# Mutating a minibinder against an archaeal archease

The target is an archease domain-containing protein from Candidatus Lokiarchaeota. The site is a largely helical surface where acidic side chains alternate with tyrosines and other uncharged residues, bordered by strands and loops.

Target sequence: MEKNNLFSGYEFLNHPADVWVHAWGKTFEEAIENCVYSLMETMFEGSIIESKITRDIVIEEETKGSLLVAFLSEFLYIFDTDYLIFNHVKIDPIITNSAGKIELHAKCQGEVFDQLKHIPDIEVKAITYSYLEINEEKNRTEIKIVYDI

Starting minibinder, 76 residues: EKTFYEALLNADNDDLASYLMLRERIRRTIARIEERIAKYERRGDDDKREELEEKLARFEDYLEQAREIVRELRRQ

In silico complex, binder last:
């Protein structure tokens, strides 16, 4: 289970129908990592996820918003296709490539979902742009985002 | 050793509601695969497109298996 403190973490905000997340970190990369942990908690609360398998994810998008949404959406896709779930994500510093696109490279650790060990909680249908906020400061980034359930 | 879907499709389970939910989950997964095929086709990434087409074929087979199980359970 990920630890919250003043410099890194996530929390769930009140929303009448969907899951609304506030995530923060010292960098944009760390705030995104905490979004992933909030997504795993949403989908599998109470489950212990072990680091048995490593998966690399590479995403290229036009904006930080589309990058965030696309990256989080990959976790829904990977669960649906390969039933792989994650307990650790490390994002390399995000770069702008020669085509002007934003590239994200992540190493993710987890294991194959096992219905005898892991308990599905909330089905997440989509990562949305609803109420999306990305607020970057020198030593702090905050993200607010909604998962459609 | 077995995929999540293979394990569920081969389970000794006669709960119709479980298989209706599994069928719909498989349909959603197919839609996600199709969206990605369209994305990588537009970007000209043939390797990712071909990988996804192989996944699509596998999930279409899972869908047919789920449909058959639902049909069989409804006859009971």
């Amino acid at each position: 289970m990920e630890k919250n403190n003043l410099f890194s973490g996530y929390e769930f905000l009140n929303h009448p129908a969907d899951v609304w997340v506030h995530a923060w970190g010292k960098t944009f990369e760390e705030a995104i990592e905490n979004c992933v942990y909030s997504l795993m908690e949403t989908m599998f609360e109470g489950s212990i996820i072990e680091s048995k398998i490593t998966r690399d994810i590479v995403i290229e998008e036009e904006t930080k918003g589309s990058l965030l949404v696309a990256f989080l959406s990959e976790f829904l896709y990977i669960f649906d296709t390969d039933y792989l779930i994650f307990n650790h994500v490390k994002i390399d510093p995000i770069i702008t490539n020669s085509a002007g696109k934003i590239e994200l490279h992540a190493k993710c650790q987890g294991e194959v979902f096992d219905q005898l060990k892991h308990i599905p909680d909330i089905e997440v249908k989509a990562i949305t742009y609803s109420y999306l906020e990305i607020n970057e400061e020198k030593n702090r980034t905050e993200i607010k985002i909604v998962y459609d359930i | 050793e077995k995929t999540f879907y293979e394990a569920l499709l081969n389970a000794d389970n006669d709960d119709l509601a479980s298989y209706l939910m599994l069928r719909e989950r498989i349909r959603r997964t197919i839609a996600r695969i199709e969206e990605r095929i369209a994305k990588y086709e537009r970007r000209g990434d043939d390797d990712k497109r071909e990988e996804l087409e192989e996944k699509l074929a596998r999930f279409e087979d899972y869908l047919e298996q789920a449909r058959e199980i639902v049909r069989e359970l409804r006859r009971q």

Every statement about binding here traces back to a prediction of the interface, so structures and outcomes alike are computed rather than measured. The binder's second helix runs past target Y77, D80 and T81, with the first and third helices contributing nearby. Each candidate is made from the current lead and compared with it, beginning with the starting design.

1. What does R43N do? Predicted affinity stays about the same, and the lead is unchanged. In helix 2, binder R43 forms a salt bridge with target E61 and a hydrogen bond to the backbone of target E60. Asparagine keeps neither, and contacts shuffle around target F79, D80 and E123. The arginine's links appear dispensable.

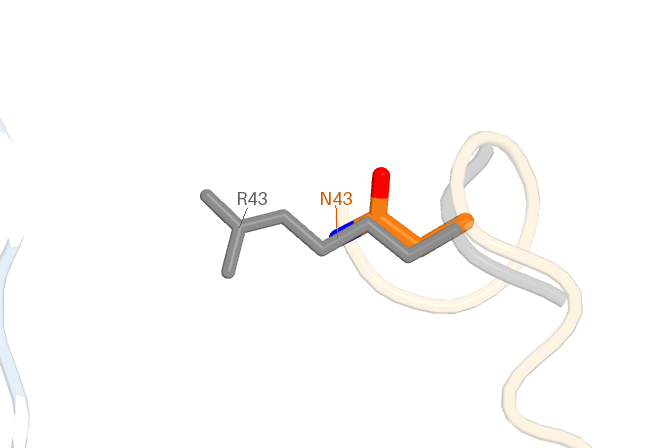
R43N, with the old side chain in gray and the new in orange; target residues, blue in close-ups, are too distant to appear here. Here and below, any dashes link polar atoms that lie close in one sampled model; the text follows the consensus of the predictions, so the two can differ.

2. How about R25L, K39H and K55I together? Predicted affinity falls sharply, and the set is dropped. In the lead, binder R25 touches target F79 and pairs with D80, binder K39 pairs with target E61, and binder K55 only grazes the site. The candidate has no reliable placement. Removing three positive charges near an acidic surface is a plausible cause, but no single mutation can be blamed.

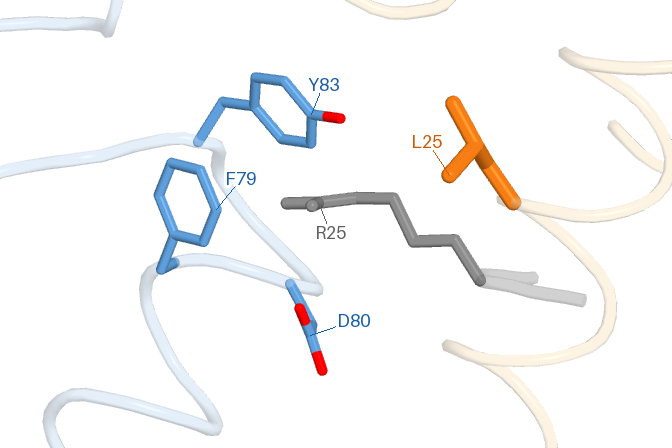
R25L, shown with target F79, D80 and Y83.

3. Does T3P matter? It is predicted to be harmless, but offers no gain and is not kept. Binder T3 sits in a loop and just brushes target Y83, while proline makes no lasting contact. There seems to be little to lose here.

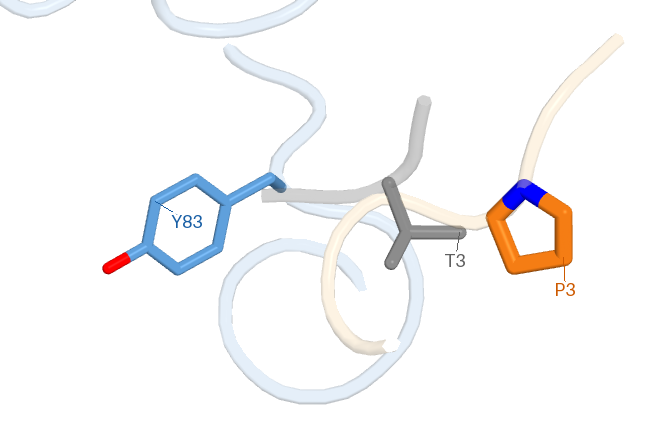
T3P beside target Y83.

4. What happens with R32Y? Predicted affinity is far lower, so arginine stays. From helix 2, binder R32 lies against target L76, Y77 and D80, forms a salt bridge with D80 and hydrogen-bonds to the backbone of target K125. Tyrosine presumably cannot replace this combination of a flexible stem and a charged tip, and the binder's position becomes uncertain.

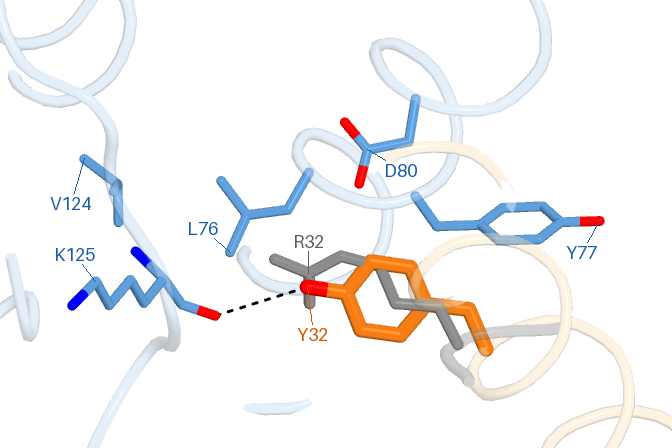
R32Y among target L76, Y77, D80, V124 and K125.

5. What about R43Q? Predicted affinity holds roughly level, and the lead stands. Glutamine is longer than asparagine, yet it also gives up the links to target E60 and E61, again with some rearrangement near target D80. Both neutral replacements suggest that this salt bridge contributes little.

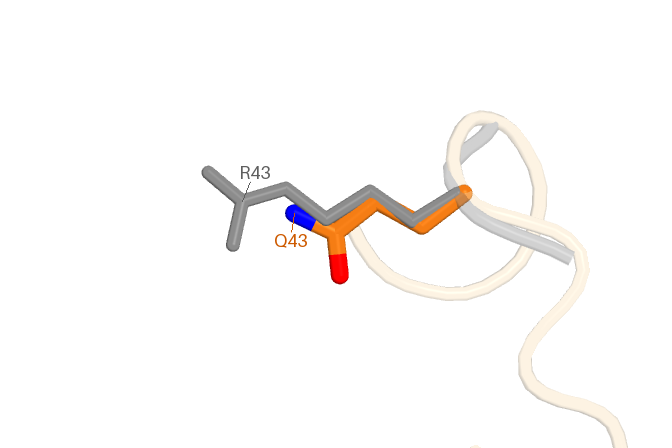
R43Q, with no target residue near enough to draw.

6. How does R32W fare? It is predicted to be very harmful and is discarded. Tryptophan offers a broad surface and a hydrogen-bond donor, but no charge to pair with target D80. No dependable complex emerges. As with tyrosine, the cause could be lost charge, an ill-fitting ring or both.

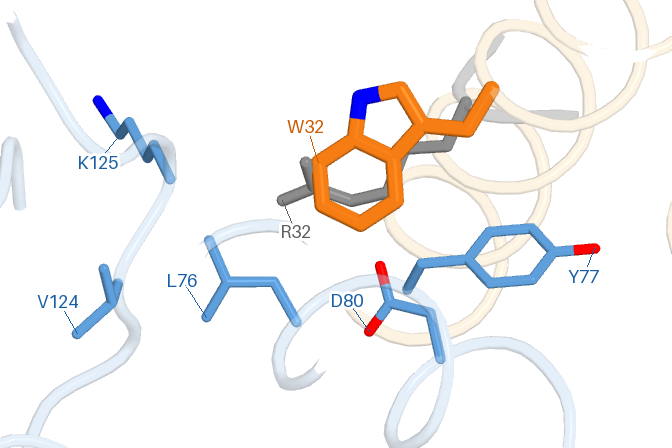
R32W, with target L76, Y77, D80, V124 and K125.

7. What comes of combining F4Y, R28E and R36I? Predicted affinity falls steeply, and none is kept. In the lead, binder F4 in helix 1 touches target Y83 and F113. On helix 2, R28 pairs with target D80 and E123, while R36 pairs with target E74 and rests against Y77. The new contacts cannot be trusted. Glutamate at 28 may repel the target's acids, though the mutations are not tested separately.

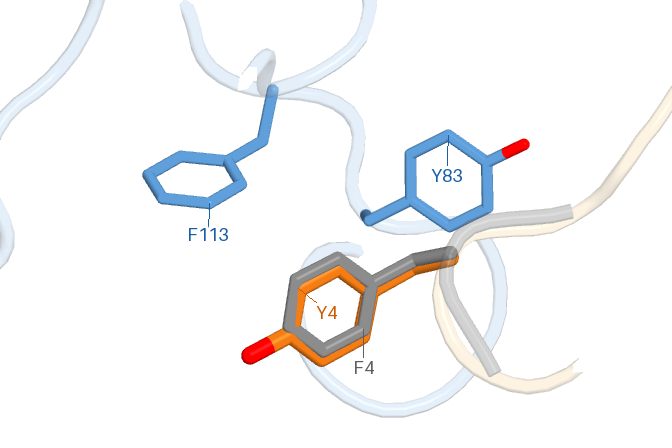
F4Y laid onto the earlier pose, near target Y83 and F113.

8. What is the effect of L52F? Predicted affinity is lower, so leucine remains. Binder L52, in helix 3, only skims target Y77, and with phenylalanine the binder cannot be placed with confidence. The ring may crowd its surroundings, but such a light contact does not explain the loss.

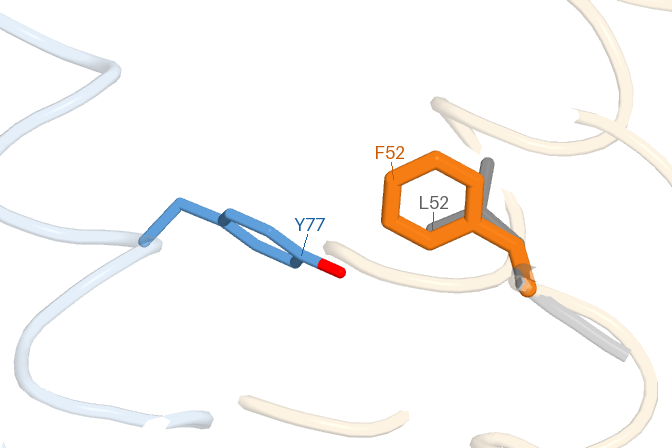
L52F next to target Y77.

9. Does K55R change anything? Predicted affinity is about the same, and the mutation is left behind. The helix 3 lysine lightly brushes target Y77, T81 and D82. Arginine hydrogen-bonds to the first, leans on the second and forms a salt bridge with the third, while binder E1 also meets target D82. Extra polar contacts need not pay off, perhaps because they replace good interactions with water.

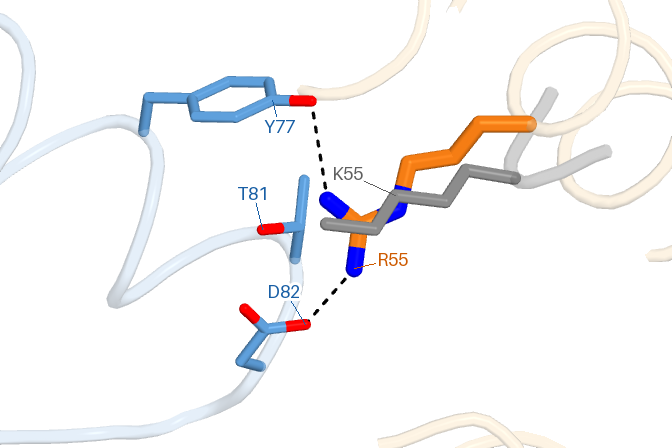
K55R facing target Y77, T81 and D82.

10. What if R28Y, L52I and F59D come together? Predicted affinity is much lower, and the lead stays. The mutations remove the charge that binder R28 offers target D80 and E123, reshape a residue near target Y77, and put an acid where binder F59 in helix 3 meets target T81. The resulting complex is uncertain. Poorer charge matching and lost hydrophobic packing are both possible causes.

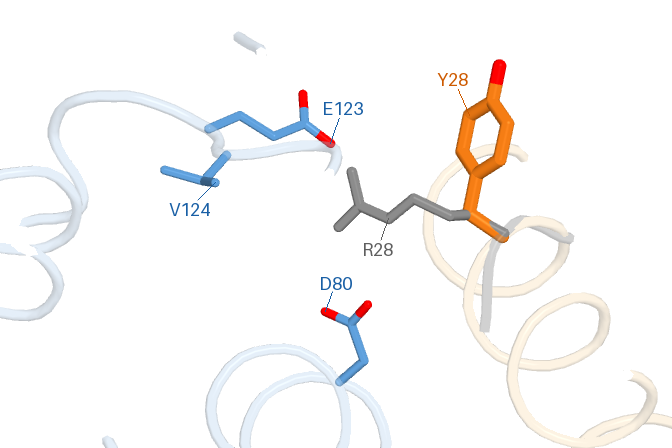
R28Y laid onto the earlier pose, with target D80, E123 and V124.

11. How about E24Y, R36F and E41R together? Predicted affinity rises, and all three helix 2 mutations enter the current lead. Binder E24 has no stable contact, whereas Y24 hydrogen-bonds to target E123. Binder F36 gives up arginine's salt bridge with target E74 and lies against target S73 and Y77. Position 41 stays out of contact. Elsewhere, binder R25 leaves target F79, and binder R28 loses its bridge to target D80. Aromatic packing, the new hydrogen bond and a more positive net charge could each contribute.

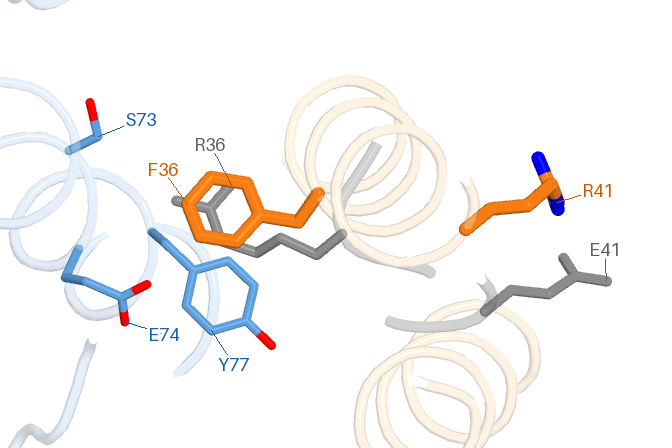
R36F and E41R, with target S73, E74 and Y77.

12. What does T29A do? It is predicted to be helpful and is carried forward. In helix 2, binder T29 touches target D80 and T81 and hydrogen-bonds to the D80 backbone. Alanine retains only the T81 contact. Meanwhile, binder R32 settles against target D80, and binder K55 trades contact with target T81 for a hydrogen bond to Y77. A smaller side chain may let its neighbors fit better.

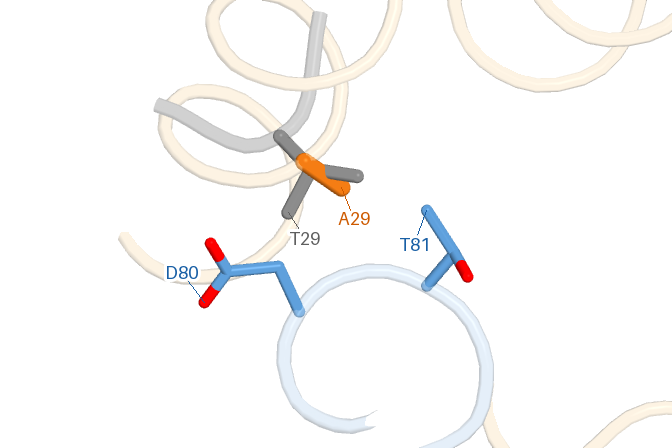
T29A beside target D80 and T81.

13. How does F4V fare? Predicted affinity is higher, making this candidate the current lead. Going in, binder F4 touches target Y83 and V112, whereas valine reaches only Y83. Binder L8 now meets that tyrosine too and binder A29 meets target D80, although binder R25 loses a hydrogen bond to target Y83. Trimming the ring may let helix 1 sit more snugly.

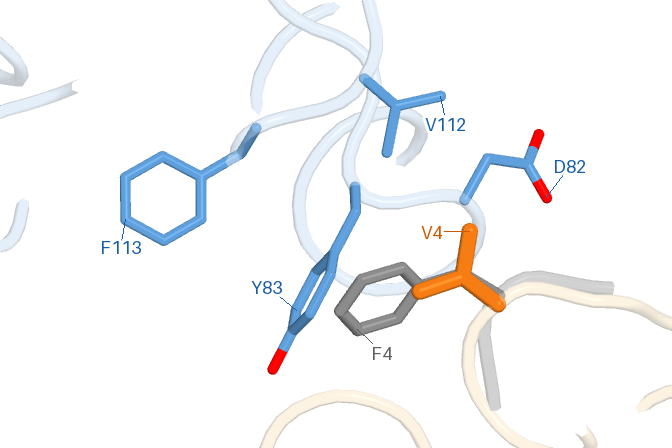
F4V, shown with target D82, Y83, V112 and F113.

14. What happens with R25N? Predicted affinity falls a long way, so arginine is retained. Binder R25 now forms salt bridges with target D80 and E123 and lies along target Y83. Asparagine holds no persistent contact, the binder shifts, and its K55 loses the hydrogen bond to target Y77. This single mutation suggests that position 25 needs reach and positive charge.

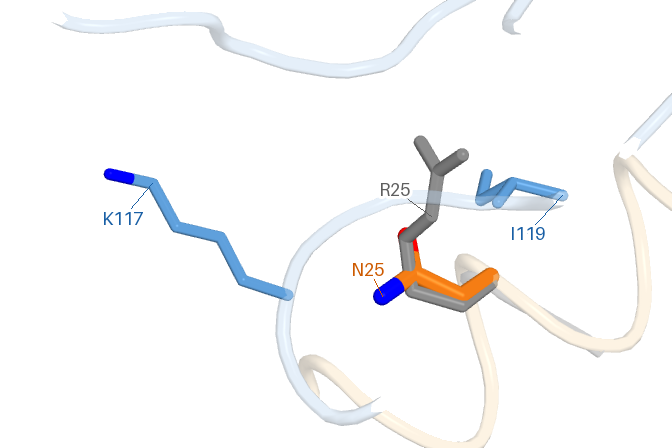
R25N, with the old binder laid onto the new pose and target K117 and I119 drawn.

15. What about Y5I? It is predicted to be harmful and is not adopted. In helix 1, binder Y5 hydrogen-bonds to the backbone of target D80 and touches target T81 and Y83. Isoleucine keeps only Y83, while binder K55 picks up contact with target T81. The shorter, nonpolar side chain probably cannot stand in for tyrosine's ring and hydroxyl.

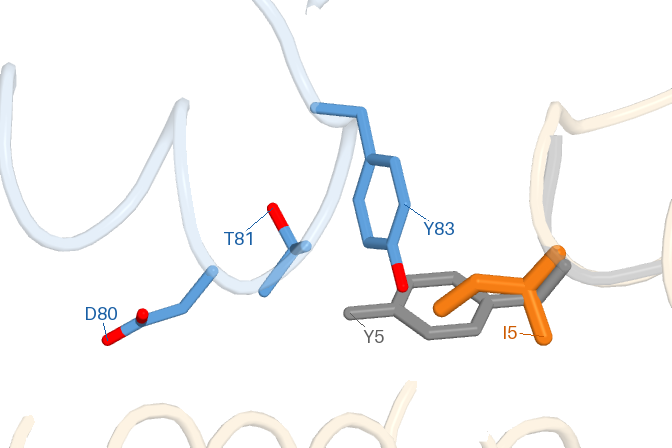
Y5I near target D80, T81 and Y83.

16. Does E60R matter? Predicted affinity hardly moves, and the lead is unchanged. Neither side chain makes a sustained target contact from this helix 3 position. Simply adding positive charge away from the interface does not appear to be enough.

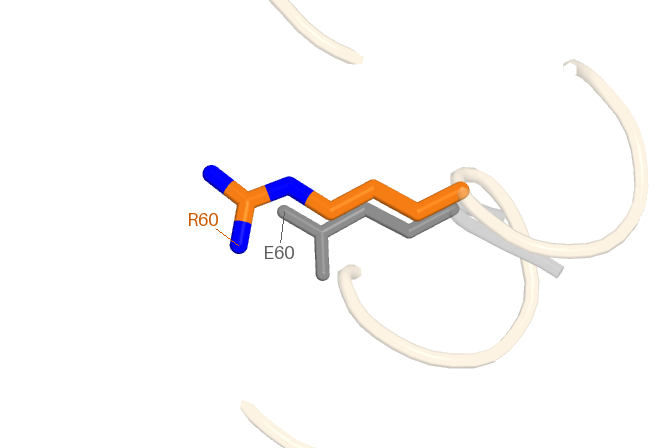
Binder mutation E60R, with no target residue close enough to show.

The best design is candidate 13, which carries F4V, E24Y, T29A, R36F and E41R. Its predicted affinity is far higher than that of the starting design, and its interface is modelled with confidence.

Final sequence: EKTVYEALLNADNDDLASYLMLRYRIRRAIARIEEFIAKYRRRGDDDKREELEEKLARFEDYLEQAREIVRELRRQ

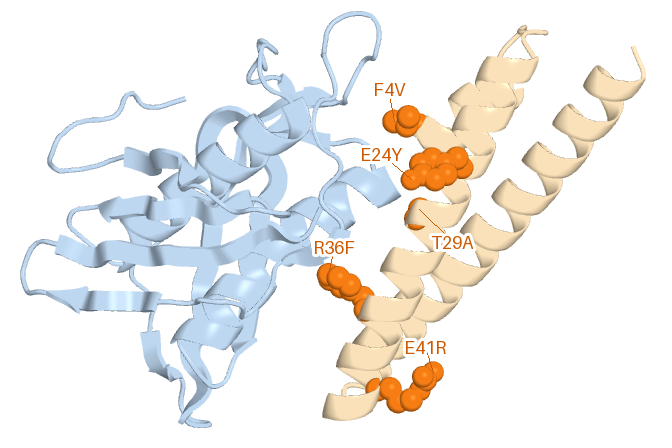
The final complex, with the target in pale blue, the binder in pale orange and side chains that differ from the start as orange spheres.

So what does this target want? The predictions favor arginines at binder positions 25 and 32, converging on target D80, with R25 also reaching target E123. Binder R28 and K39 add salt bridges to target E123 and E61, respectively, but their individual worth is untested.

Around those charges, the predictions favor a compact alanine at 29 against target D80 and T81, valine at 4 alongside L8 on target Y83, and tyrosine at 5 reaching the target's D80 backbone. Binder F36 against target Y77 and Y24 near target E123 are favored as part of a set with R41. Hydrophobic binder residues I33 and F59 cover target T81, while positions 3, 43, 55 and 60 tolerate the single mutations tried.

The predictions argue against aromatic rings at 32, a short neutral residue at 25, isoleucine at 5 and phenylalanine at 52. They also disfavor the combinations that strip positive charge from position 25 or 28, where the binder faces the site's acidic center.